# A helical minibinder against a bacterial SRPBCC protein

The target is a bacterial protein of the SRPBCC family, or possibly one domain of it. Its site combines a helical face, hydrophobic at one end and polar at the other, with neighbouring strands and loops.

Target sequence: MIRMVKFEISEHINRPVAEVFKYIADPTKLPEWNTIVEEATPSETPVKVGTRVKQRARFLGRKIESTAEVTEHEPDKRFTTKTDRPFPLTISNAFEAEGSGTKLVVMMEGEPGGFFKVGEPILARIAKKQMQAQLDTAKELLEAQVPAER

Starting binder, 91 residues: MSEKEKEDKRRANELFDVYFSLMILLEEIEEDGSNDPEKVIKYFAPLEKQITDPEMRELVVELYIAFKKNKNTKKAFEKLAEILEKFLDEQ

Backbone model:
Amino acid sequence: MIRMVKFEISEHINRPVAEVFKYIADPTKLPEWNTIVEEATPSETPVKVGTRVKQRARFLGRKIESTAEVTEHEPDKRFTTKTDRPFPLTISNAFEAEGSGTKLVVMMEGEPGGFFKVGEPILARIAKKQMQAQLDTAKELLEAQVPAER
Amino acid sequence: MSEKEKEDKRRANELFDVYFSLMILLEEIEEDGSNDPEKVIKYFAPLEKQITDPEMRELVVELYIAFKKNKNTKKAFEKLAEILEKFLDEQ
Repeated sequence: MIRMVKFEISEHINRPVAEVFKYIADPTKLPEWNTIVEEATPSETPVKVGTRVKQRARFLGRKIESTAEVTEHEPDKRFTTKTDRPFPLTISNAFEAEGSGTKLVVMMEGEPGGFFKVGEPILARIAKKQMQAQLDTAKELLEAQVPAER
Repeated sequence: MSEKEKEDKRRANELFDVYFSLMILLEEIEEDGSNDPEKVIKYFAPLEKQITDPEMRELVVELYIAFKKNKNTKKAFEKLAEILEKFLDEQ
């Protein structure tokens, strides 16, 4: 009975895994690269499994507040959060060394309801494009930091 | 980053914003049982000022018109999906 939307995207980032993990898994950095998040405040630092992150998102003059829970936190390897707004959504990040850089794989898995459920194929196409744009921004910001040999 | 890559990112973000906002609006109308055009107008007014892409601006106008004409959330959603699929296929 549960309708699932599920997609995966990946990105190669020319920075060491530890740097990529530190940036991507830091909730306070979300507003820098995730364009819909205005503010994100973890319930504790350092972040660990069970940490709750209060987030405020804005799209087109509407604000949505939600709480995400960290469900996986494996330094330099995995970082996963789960939230319930606008519908139950899990975002999993997997990090792996790839050459001198990092392969970041992001999977989104959601249980849309209402009109989101009926429009699931369109939702997946739009969300995938938007998440790719967000990862491209994160890649740009990470690679613009002082690179080892420029 | 090239101008094209910057534009593609902006368009993806705007499309996401438009889609999510409309889906939330449709759900609110369905929950509350109203077909209030004033609610739709108030929701879309800020969109015009935030959307920079001319084709996306036209898409928002088309979606707004389709909603007003149908006054039925299911029919409005079907038209919305049709318009968005066409827009996505043309990218």

The binder meets this site through helices 1, 2 and 4. Each mutant is made from, and compared with, the best design so far, called the current lead. All structures and binding effects described here are computed rather than measured.

## The target's helical face

Predicted affinity after Leu88Lys stands far below that of the current lead, the starting design. Leu88, in binder helix 4, lies against target Arg125, Ile126 and Lys129, whereas the mutant has no reliably modelled placement. Lysine probably both weakens the hydrophobic contact and brings positive charge between basic neighbours.

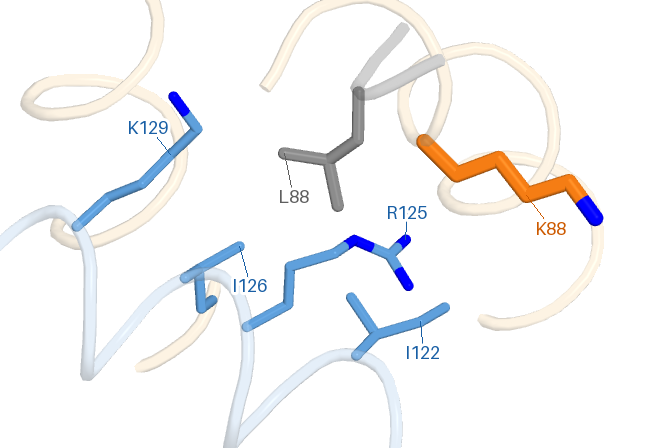
Leu88Lys beside target Arg125, Ile126 and Lys129, with the old side chain gray, the new one orange and the target blue. These views use one predicted model apiece and draw its polar contacts as dashes; the text goes by what most predictions agree on, which may be fewer bonds.

The Lys9Met + Ala12Glu mutant is predicted to be a much worse binder than the current lead. In helix 1, Lys9 touches target Ala133, hydrogen-bonds to Thr137 and forms a salt bridge with Glu140, while Ala12 rests against target Lys129. No convincing complex emerges for the mutant. Methionine cannot supply those polar interactions, and glutamate may crowd a tight spot, but either edit could be responsible.

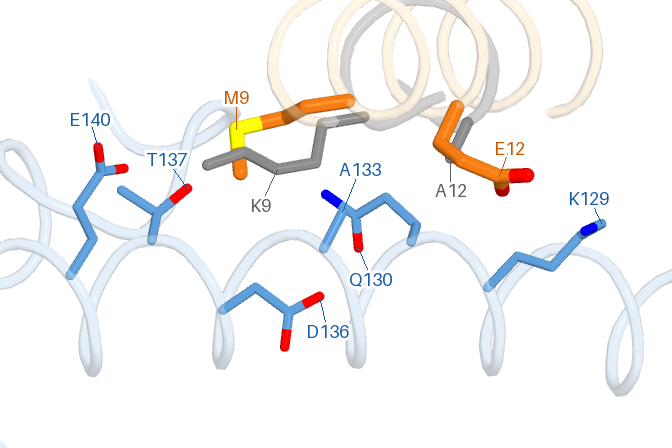
Lys9Met + Ala12Glu, overlaid on the earlier design's pose, near target Lys129, Ala133, Thr137 and Glu140.

## Along binder helix 1

With Glu27Asp, binding to the target rises, per the model, and this mutant becomes the current lead. Glu27 touches target Gly114 and Phe115 and hydrogen-bonds to the Phe115 backbone. Aspartate keeps that bond without touching Gly114. Elsewhere, binder Tyr19 gains a hydrogen bond to the backbone of target Gly119, and binder Glu30 leaves Phe115. The shorter side chain may hold its bond with less loss of flexibility.

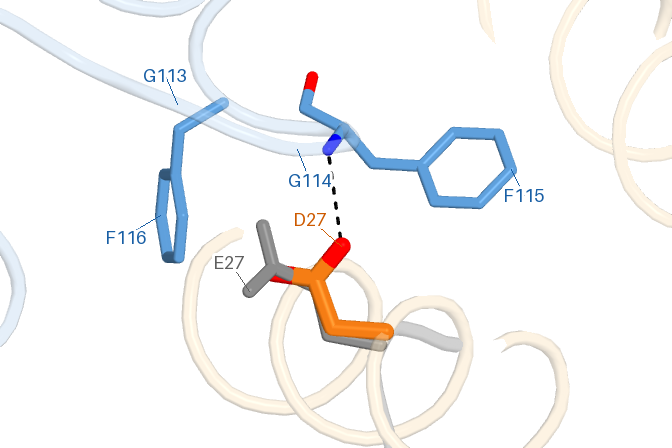
Glu27Asp beside target Gly114, Phe115 and Phe116.

Computed affinity after Lys9Gln + Asp27His falls below that of the current lead. Gln9 retains the hydrogen bond to target Thr137 and finds others to Trp33 and Thr35, but loses the Glu140 salt bridge. His27 gives up the backbone bond and only grazes target Phe115. The new bonds apparently do not repay these losses, whose separate costs are unknown.

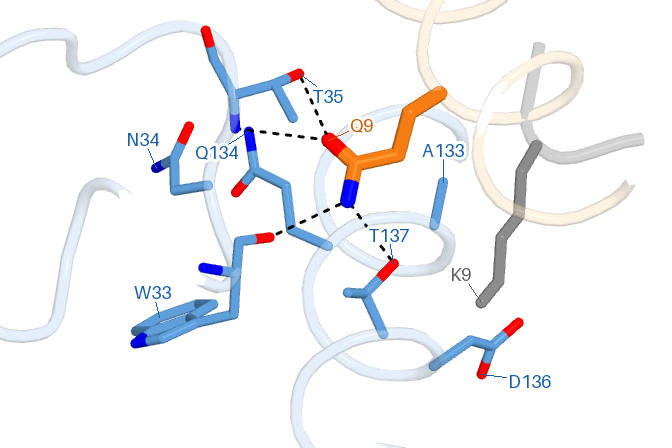
Lys9Gln near target Trp33, Thr35 and Thr137.

The Met23Arg mutant is expected to bind the target far less well than the current lead. Met23 sits against target Phe115 and Phe116, and with arginine the binding geometry becomes uncertain. Burying a charged group in this hydrophobic patch is the likely penalty.

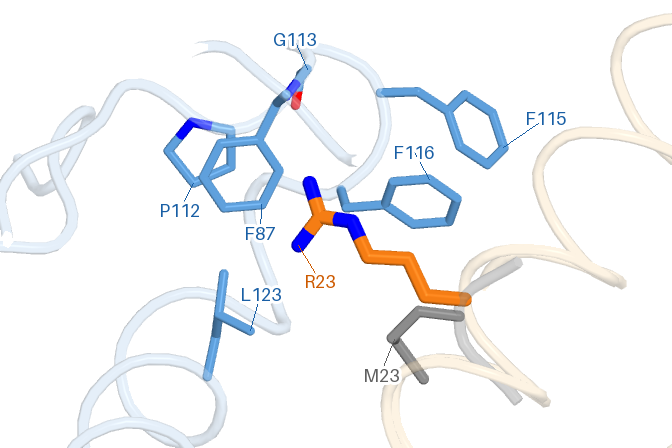
Met23Arg near target Phe115, Phe116 and Leu123.

With Leu15Asp + Ser21Thr, modelled binding drops sharply. Leu15 covers target Ile126, which aspartate scarcely reaches, and binder Leu88 also loses touch with target Lys129. Thr21 makes firmer contact with target Leu60 than serine does. Replacing a hydrophobic contact with a charge is the more plausible cause, though the edits are not tested apart.

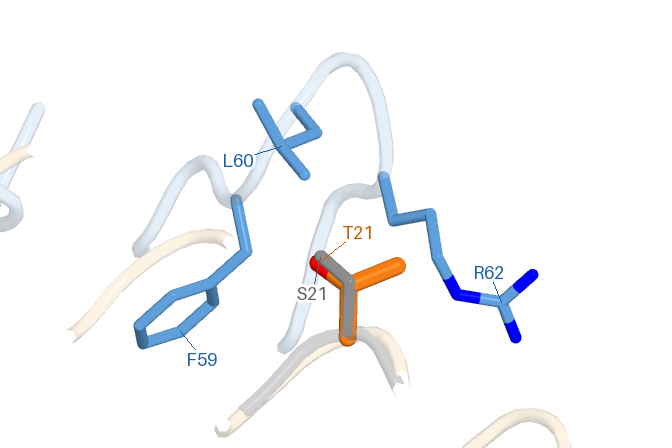
Ser21Thr beside target Phe59, Leu60 and Arg62.

## The flanks and centre of the interface

Predicted affinity after Gln50Leu + Asp89Asn stands below that of the current lead. In helix 2, leucine turns a glancing contact with target Leu60 into a fuller one. In helix 4, asparagine reduces the salt bridge with target Arg125 to a hydrogen bond. The lost charge pairing may outweigh the added packing, but neither effect is isolated.

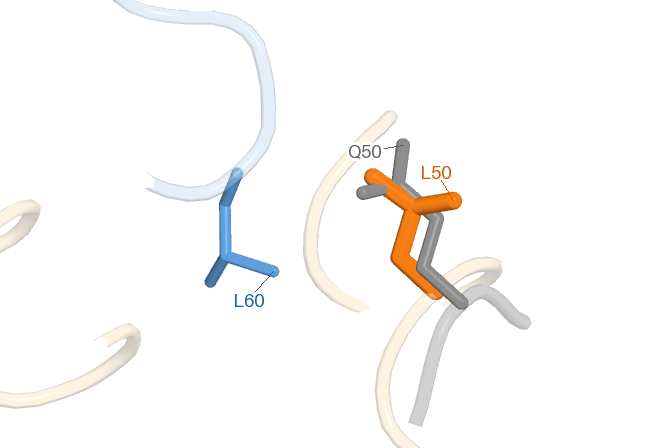
Gln50Leu beside target Leu60.

The Phe16Tyr mutant is a much worse binder than the current lead, according to the prediction. Both rings, projecting from helix 1, meet target Ile36, Phe59, Ile126, Ala127 and Gln130, so their contacts alone do not explain the difference. The added hydroxyl may lack room or a hydrogen-bond partner in this mostly nonpolar pocket.

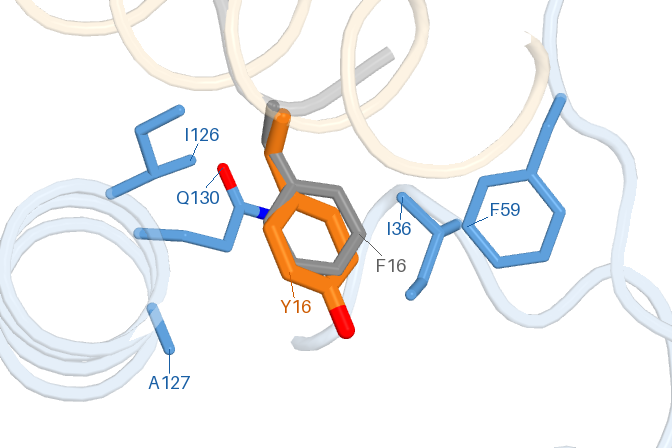
Phe16Tyr among target Ile36, Phe59, Ile126, Ala127 and Gln130.

With Glu28Arg, computed binding falls steeply. Glu28, late in helix 1, forms a salt bridge with target Arg62, and the edit puts a positive charge close to that same arginine. Attraction presumably becomes repulsion, which new contacts from binder Lys9 and Ile51 do not offset.

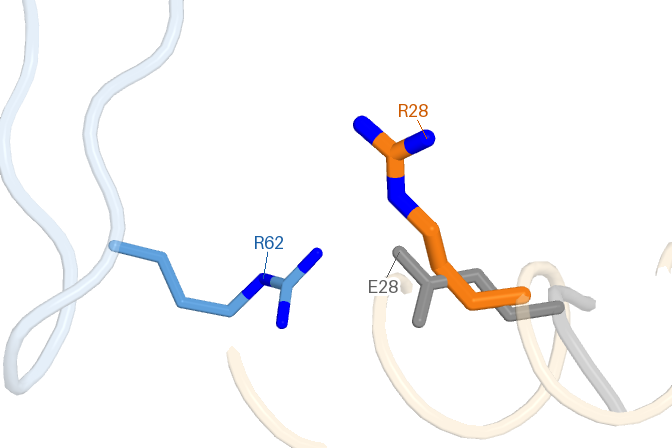
Glu28Arg facing target Arg62.

## The target's phenylalanines and their surroundings

Modelled affinity after Met23Phe lies below that of the current lead. The ring keeps methionine's contact with target Phe116 but loses Phe115. Taken with the larger penalty for arginine, this suggests that the position needs both nonpolar character and a shape that can fit against the two target rings.

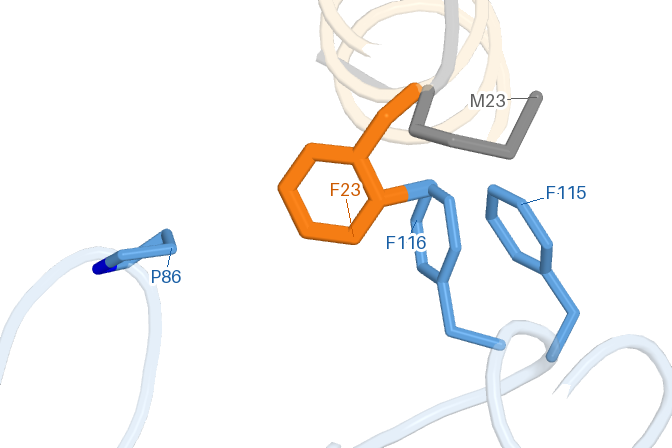
Met23Phe near target Pro86, Phe115 and Phe116.

The Lys9Arg + Phe20Met mutant is predicted to be a better binder than the current lead, and replaces it, retaining Asp27. Arg9 preserves lysine's contacts with target Ala133, Asp136, Thr137 and Glu140. Met20 keeps phenylalanine's contacts with target Phe59, Pro86 and Phe116 but drops Leu123. Elsewhere, binder Val18 reaches target Leu60, and binder Asn13 leaves target Thr35. Arginine's broad charged group or methionine's flexibility could help, but the contacts do not settle which.

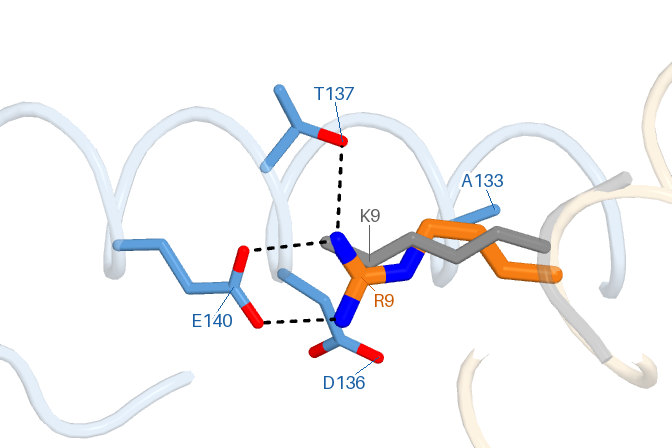
Lys9Arg beside target Ala133, Asp136, Thr137 and Glu140.

With Tyr19Phe, predicted binding rises, and the edit is carried forward into a new current lead. The helix 1 ring loses its hydrogen bond to the backbone of target Gly119, now resting against that glycine as well as Ile122, Leu123 and Ile126. Target Leu60 exchanges binder Asp17 and Val18 for Tyr43, Phe44 and Ile51, while binder Met20 leaves target Pro86. The hydroxyl's bond may not have covered the cost of removing it from water.

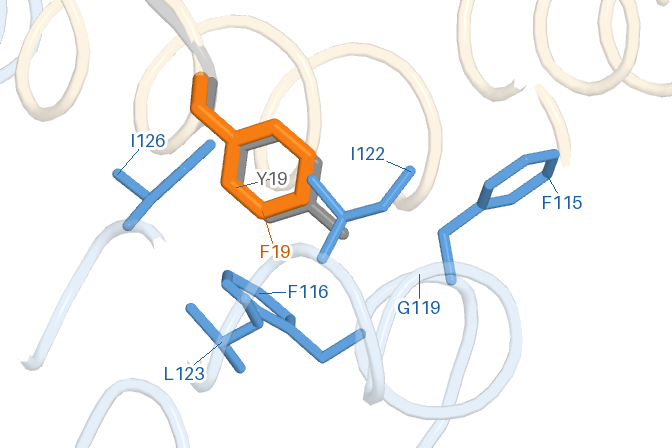
Tyr19Phe among target Gly119, Ile122, Leu123 and Ile126.

Expected affinity after Ala12Lys + Leu26Met stands well below that of the current lead. Lys12 keeps alanine's contact with target Lys129 and adds Ala133, while Met26 touches target Phe115 as leucine does. The contacts offer no clear explanation. Lysine beside lysine may repel, and both mutants that enlarge Ala12 fare badly, but each carries a second edit.

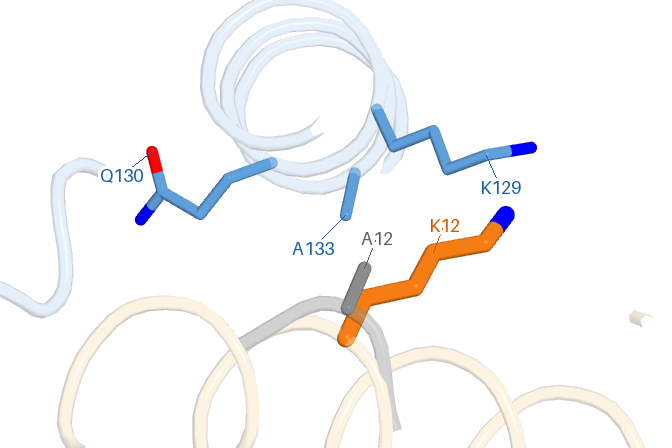
Ala12Lys near target Lys129, Gln130 and Ala133.

The Phe77Leu mutant is modelled as a far worse binder than the current lead. From helix 4, Phe77 spans target Phe115, Val118 and Gly119, and leucine fails to reach the glycine. Binder Tyr43, Phe44 and Ile51 also lose target Leu60. A large, flat ring probably fills the space over the glycine and helps set the binder's orientation.

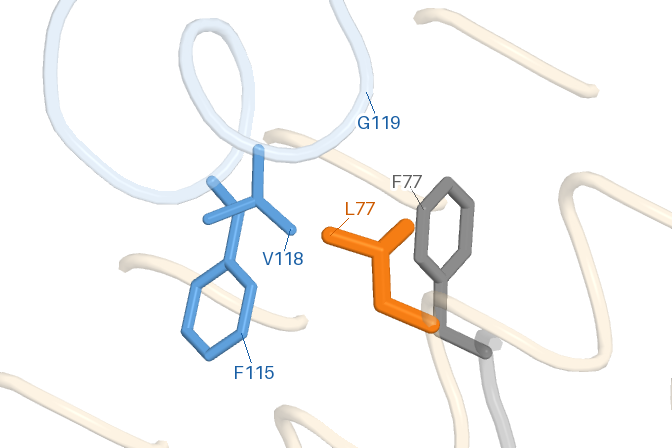
Phe77Leu beside target Phe115, Val118 and Gly119.

## The margin of helix 1

With Glu14Gln, binding holds about steady, per the model, and the current lead is retained. Neither side chain makes lasting contact with the target, which may explain why removing the charge matters little. Binder Ser21 merely trades its packing against target Phe59 for a hydrogen bond to that residue's backbone.

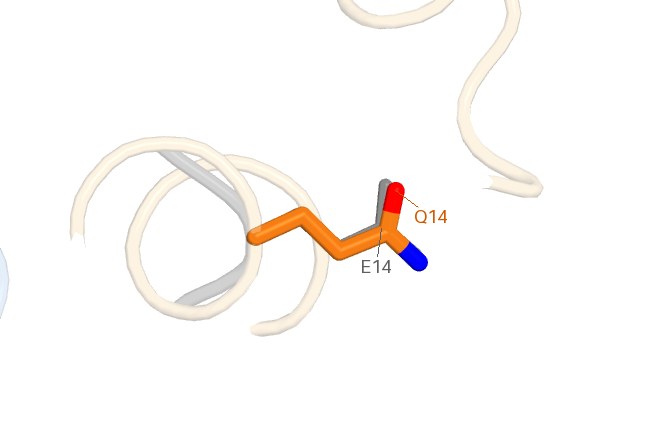
Glu14Gln, with no target residue close enough to be drawn.

## What the target asks of a binder

The best design overall carries Lys9Arg + Tyr19Phe + Phe20Met + Glu27Asp. It is predicted to bind far better than the starting design, with a confidently modelled interface.

Final sequence: MSEKEKEDRRRANELFDVFMSLMILLDEIEEDGSNDPEKVIKYFAPLEKQITDPEMRELVVELYIAFKKNKNTKKAFEKLAEILEKFLDEQ

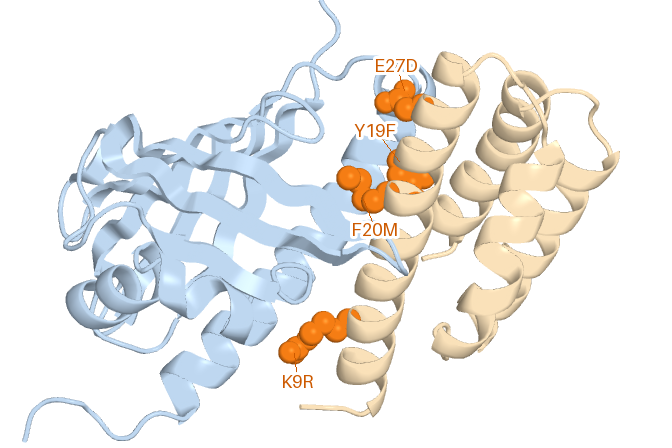
The final complex, with the target pale blue, the binder pale orange and the side chains that differ from the start as orange spheres.

The predictions favor a hydrophobic centre with closely matched shapes. Binder positions 16 and 19, on either side of target Ile126, prefer phenylalanine to tyrosine. Met23 suits target Phe115 and Phe116, Phe77 covers Gly119, and Leu88 lies along Arg125, Ile126 and Lys129. Leu15, Met20 and a small residue at 12 are also supported, though only through paired edits.

At the rim, they favor complementary polar groups: Asp27 at the backbone of target Phe115, an acid at 28 facing Arg62 and, less certainly, a base at 9 facing Glu140 and an acid at 89 facing Arg125. Position 14 tolerates glutamate or glutamine.

The changes to avoid, on these predictions, are charges or hydroxyls in the hydrophobic centre, positive groups beside the target's arginines and lysines, a rigid ring at 23 and a smaller side chain at 77.